# Fitting a helical minibinder to a Parasutterella antidote protein

The site on this target, a putative addiction module antidote protein from Parasutterella, mixes oily helical surface with charges of both signs. A binder has to cover the nonpolar side chains while leaving the charged ones either paired or in water. No binder here has been made or tested; all structures and binding effects are predictions.

Target sequence: MDVDDFIRDDKSAAVFLNEMIRLDSGDGSMVRLAIGNIIKCHNVSEIAKTACVSRASLYSAFNKDGNPSFDMVQKVLAAMGLGIQFVPLENR

Starting binder, 67 residues: SEEEELSRAIEATPDLREIARSLRRRIRAAREAIAAGRGPRRARRELRRLLLARRILRSFYRKMLRQ

Modelled complex:
């Protein structure tokens, strides 16, 4: 399987995002960067349309210094076929 | 080596730099824990996850080159 095909698999995107949240210092920057890179592997216009946001908003929100609302994060993830699941922190 | 050159190129890429450096540090730490016998089952599981994430990051880099 081509790595690019693997990336477009929703399981691969979820695996990557779950690992990025573990790397994140707690400020969300790693997660925002990861989402931004996943968006670029999809049709940016379709994600923007489905999430009811502009393309400019996607680019400004999902970089190191963005500040998207939680609603925006959920809508963008849903447009990419991704959901949110909460798990307890392993070492506490 | 080809792996080292790829790693350097990715770390020179602004959109990927911070992620790539964090992955490199965590992979090194997991390998050191395995070698030291400090929770080697957990460390091997962590290493597998990190290596998969690194493969995905390399895919982003290749995608960026095509744009």

The binder meets the target through its second and third helices. Each candidate is built from and compared with the parent sequence, the best design so far.

## 1. I56F

With I56F introduced, predicted affinity falls, and the edit is dropped. Binder I56, in helix 3, rests against target F6, S12 and F16. The candidate cannot be placed reliably on the target. Phenylalanine is still hydrophobic, so the likely difficulty is fitting a larger, rigid ring between aromatic neighbours.

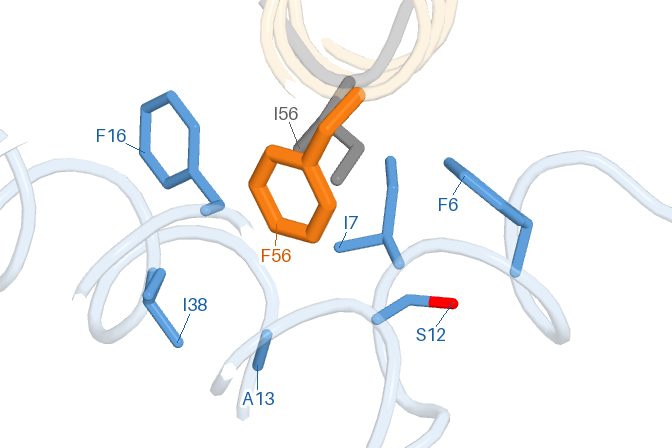
I56F near target F6, I7, S12, A13, F16 and I38, with the old side chain gray, the new one orange and target residues blue. These views use one predicted model apiece and draw its polar contacts as dashes; only those that persist from model to model count as bonds in the text.

## 2. L52N

After L52N, the binder likely binds far more loosely. Binder L52, one turn earlier in helix 3, covers target F6 and V15. No dependable complex emerges for asparagine, whose polar amide is probably a poor match for that nonpolar surface. Leucine stays.

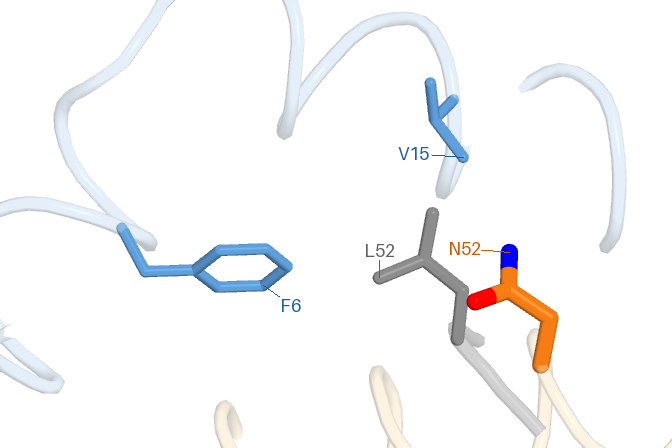
L52N beside target F6 and V15.

## 3. R26Q

Our model suggests that R26Q leaves recognition about the same. Binder R26, in helix 2, touches target L23 and sits near the like charge of target R22. Glutamine keeps the contact and removes the charge. Elsewhere, helix 2 gains contacts with target L33, A34 and N37, while binder I19 loses target M30 and binder F60 loses target I7. Relieving the repulsion seems insufficient by itself, and the parent sequence stands.

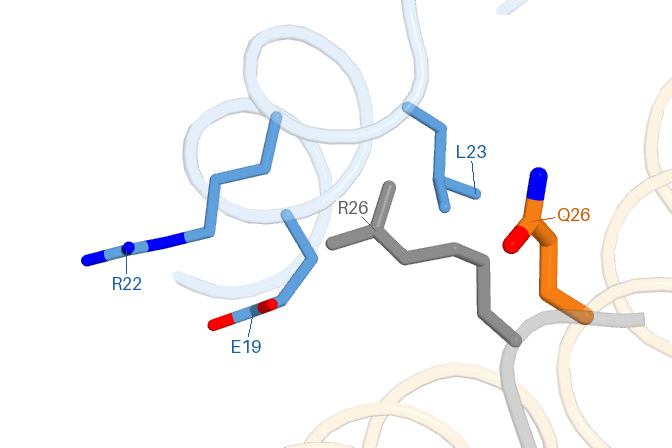
R26Q with target E19, R22 and L23.

## 4. R55Y+K63M

With R55Y+K63M introduced, computed affinity drops, and neither edit is kept. In helix 3, binder R55 has no steady partner, while binder K63 lies against target C41. The pair removes two positive charges, but without a trustworthy bound structure the cause remains unclear.

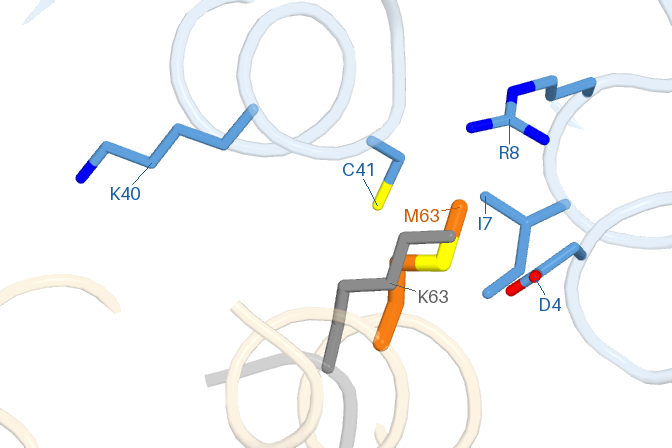
K63M among target D4, I7, R8, K40 and C41.

## 5. L16V

After L16V, the binder is expected to bind more loosely, so leucine stays. Binder L16, in helix 2, only grazes target N37. The candidate's placement is uncertain; valine is shorter and less favourable in a helix, and may fall short of an already marginal contact.

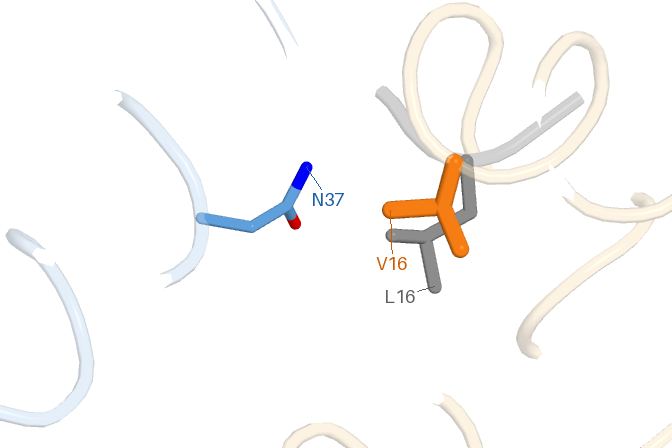
L16V next to target N37.

## 6. L23H

Our model suggests that L23H greatly hinders recognition, and it is discarded. Binder L23, in helix 2, meets the target's own L23 in a purely hydrocarbon contact. The histidine candidate has no reliable binding geometry. Burying a polar ring here plausibly costs hydration without offering a hydrogen bond in return.

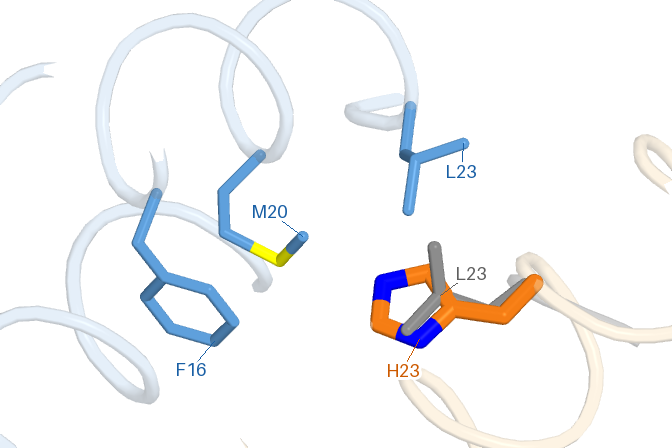
L23H laid onto the parent sequence's pose, with target F16, M20 and L23.

## 7. R49K+R66K

With R49K+R66K introduced, predicted affinity falls sharply. In helix 3, binder R49 forms a salt bridge with target E19, close to target R22, and binder R66 pairs with target D4. The lysines' contacts cannot be established. Since charge is preserved, arginine's reach or broad hydrogen-bonding group may matter at one or both sites. Both arginines remain.

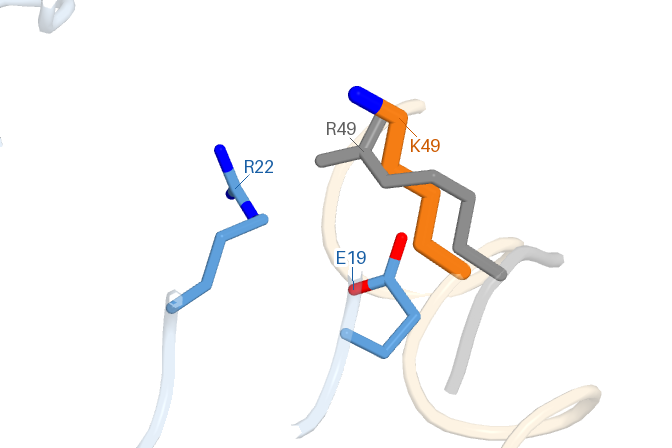
R49K facing target E19 and R22.

## 8. L23I+R26H

After L23I+R26H, the binder is predicted to bind much tighter, and this becomes the parent sequence. Both helix 2 positions previously touch target L23. Now binder I23 meets target M20, while binder H26 keeps target L23 without the charge conflict with target R22. Binder L16, E18 and I19 gain contacts with target N37, L33 and A34, respectively.

R26Q produces those same gains and charge relief without benefit, so the difference may lie in isoleucine's fit against methionine or in the histidine ring. Neither edit is tested alone.

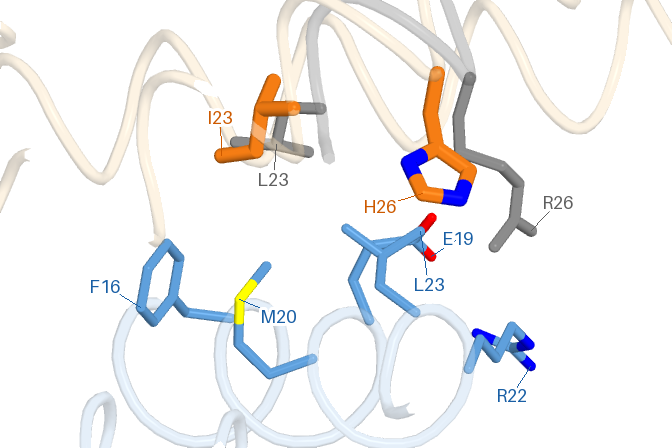
L23I+R26H with target F16, E19, M20, R22 and L23.

## 9. D15E+I19V

Our model suggests that D15E+I19V strongly impairs recognition, and both are dropped. In helix 2, binder D15 makes a backbone hydrogen bond with target N37 and a salt bridge with target K40. The longer glutamate loses both and merely rests against that lysine. Binder I19 spans target M20, M30, L33 and A34; valine keeps the methionines and picks up target F16, but gives up the other two. Binder E18 also leaves target K64. Side-chain length appears to matter even when the chemistry is conserved.

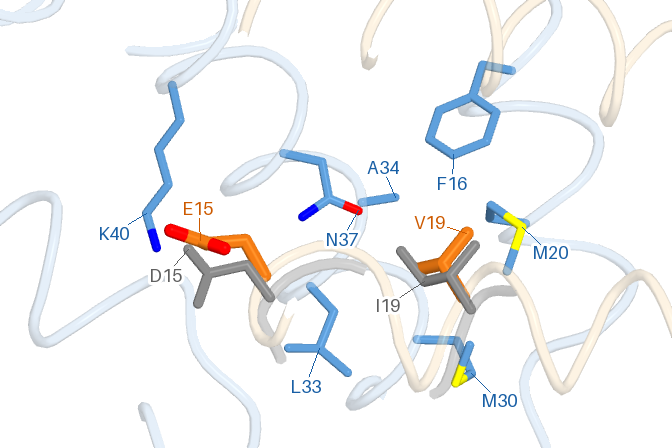
D15E+I19V with target F16, M20, M30, L33, A34, N37 and K40.

## 10. L50K+R55H

With L50K+R55H introduced, modelled affinity drops steeply. Binder L50, in helix 3, lies against target E19 and L23; lysine keeps the leucine contact and forms a salt bridge with the glutamate. Binder R55 pairs with target D4 in this parent sequence, whereas histidine only brushes target F6. Binder I19 also loses target M30. The new bridge apparently cannot offset the losses, and neither edit is retained.

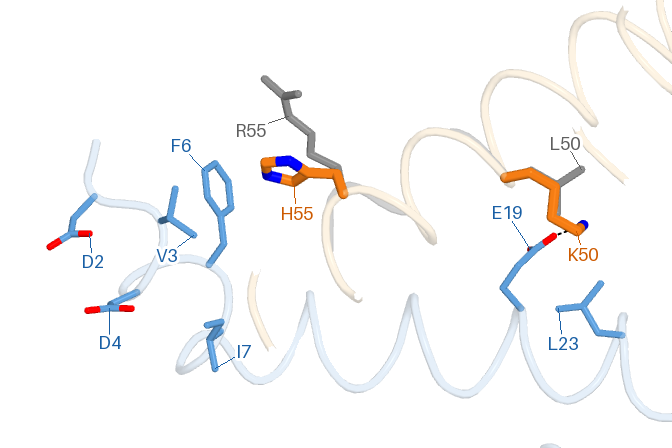
L50K+R55H with target D2, V3, D4, F6, I7, E19 and L23.

## 11. I19V+M64S

After I19V+M64S, the binder is expected to bind more loosely, and the parent sequence is unchanged. Binder V19 touches target F16 and L33, giving up isoleucine's contacts with target M20, M30 and A34. Binder M64, late in helix 3, covers target N37 and C41, while serine finds no lasting partner. Both edits shrink nonpolar side chains, so either could contribute.

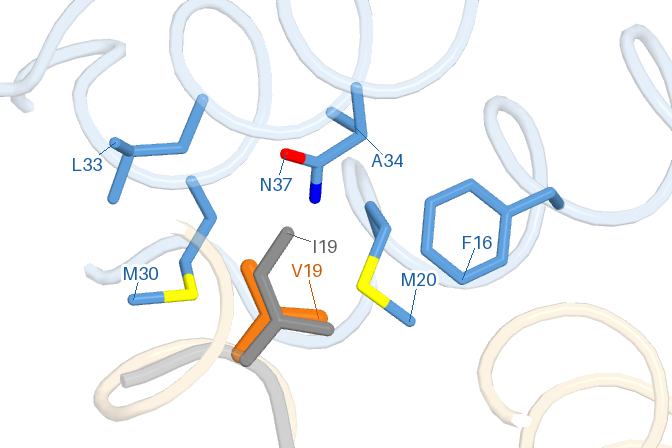
I19V among target F16, M20, M30, L33, A34 and N37.

## 12. R49P+A53G

Our model suggests that R49P+A53G severely hinders recognition, so both are rejected. Binder R49 and A53 both meet target E19, by a salt bridge and by close packing, respectively. No credible complex results. Proline cannot form that bridge and interrupts backbone hydrogen bonding, while glycine adds flexibility, so helix 3 itself may suffer.

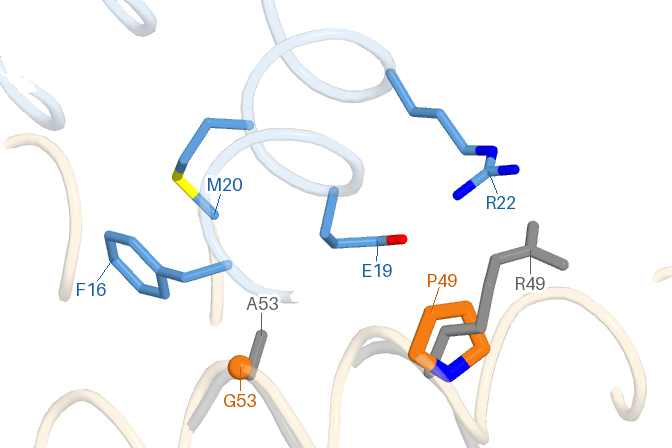
R49P+A53G laid onto the parent sequence's pose, with target F16, E19, M20 and R22.

## 13. R49E+M64E

With R49E+M64E introduced, predicted affinity falls a long way. At binder position 49, attraction to target E19 becomes a meeting of negative charges, and no bridge to target R22 replaces it. Binder E64 only skims target N37 and K40, losing methionine's hold on target C41. Repulsion and lost packing are both plausible causes. Neither edit goes forward.

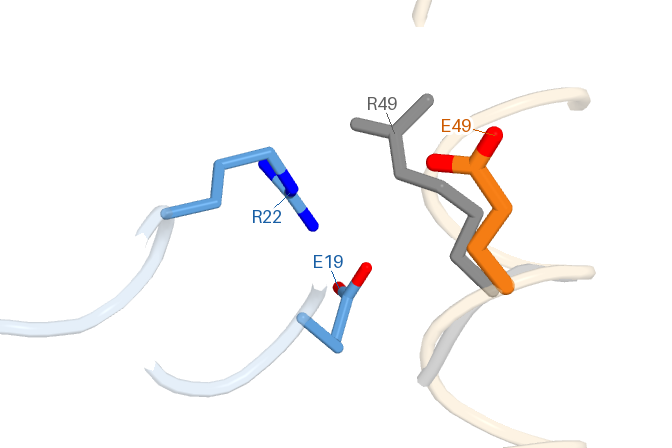
R49E beside target E19 and R22.

## 14. D15P

After D15P, the binder is predicted to bind far more loosely, and aspartate stays. Binder D15 engages target N37 and K40, while the proline candidate has no dependable docking arrangement. Proline removes the charge that pairs with the lysine and constrains the backbone, and either change could unsettle this end of helix 2.

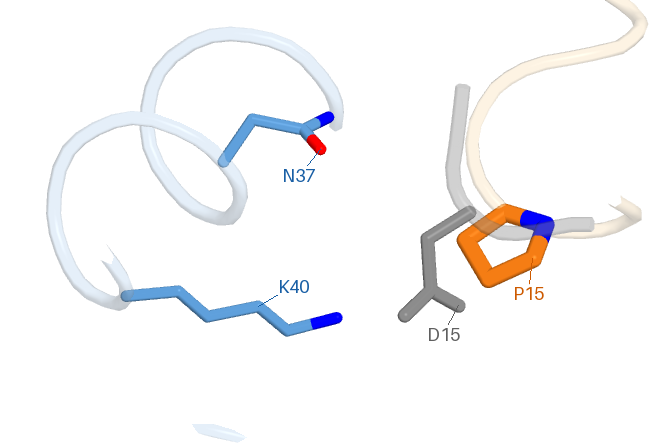
D15P near target N37 and K40.

## 15. R49Y+Q67W

Our model suggests that R49Y+Q67W greatly weakens recognition, and the pair is set aside. Binder R49 bridges to target E19, and binder Q67, in the terminal loop, hydrogen-bonds to the backbone of target K40. The new contacts are uncertain. Neutral tyrosine cannot supply the salt bridge, and tryptophan may be awkward at the tail.

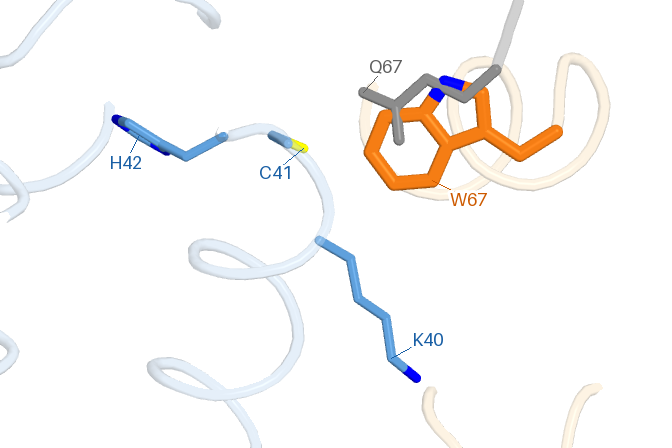
Q67W with target K40, C41 and H42.

## 16. L16W

With L16W introduced, predicted affinity rises sharply, and the edit is kept. Binder W16 lies against target N37, as leucine does in the parent sequence. Elsewhere, binder F60 gains target S12 and A13, and binder Q67 hydrogen-bonds to the backbone of target C41. The broad indole may cover the asparagine better and help seat helix 3, an inference consistent with the smaller valine faring worse here.

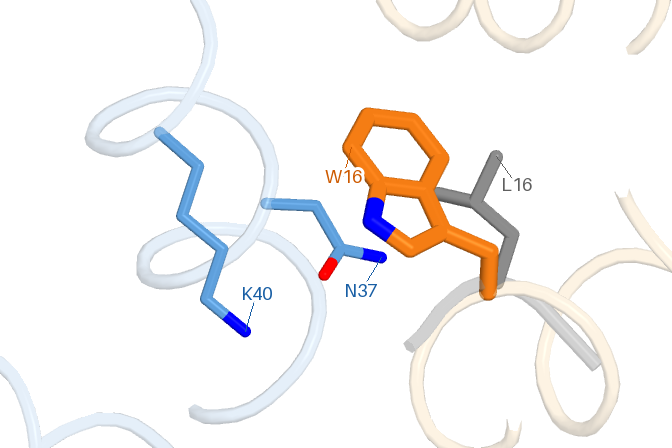
L16W beside target N37 and K40.

## What the target wants from a binder

The best design carries L16W+L23I+R26H. Its modelled interface is confident, and it is predicted to bind far better than the start.

Final sequence: SEEEELSRAIEATPDWREIARSIRRHIRAAREAIAAGRGPRRARRELRRLLLARRILRSFYRKMLRQ

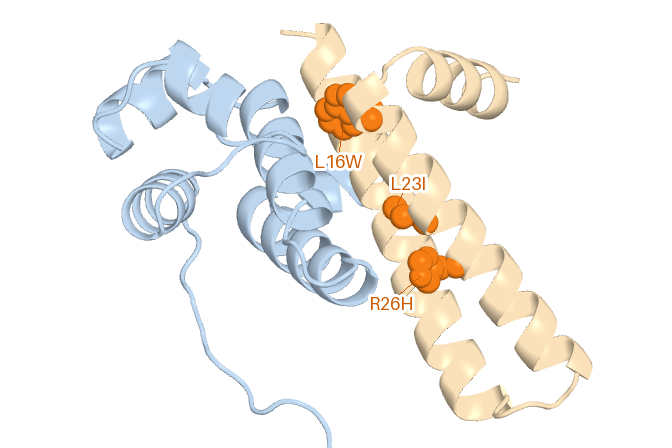
The whole final complex, with the target pale blue, the binder pale orange and side chains that differ from the start as orange spheres.

The predictions favor a closely fitted nonpolar core. In helix 2, binder I19 spans target F16, M20, M30, L33 and A34, and binder I23 joins it on target M20. In helix 3, binder L52, I56, L57 and F60 cover the surface around target V15 and F16, with binder F60 and M64 reaching target C41. A large aromatic is favored at binder position 16, over target N37. Histidine at binder position 26 is supported only in combination with L23I.

Around that core, the predictions favor aspartate at binder position 15 for target K40 and arginine at binder position 49 for target E19, although every edit of that arginine comes with a second change.

On the binder, they disfavor polar side chains at 23 and 52, phenylalanine at 56, valine at 16 and proline at 15. Paired edits also caution against shortening 19, making 64 polar, or putting proline and glycine into helix 3. Keeping the same charge or hydrophobic character is no guarantee, because reach and shape appear to count as well.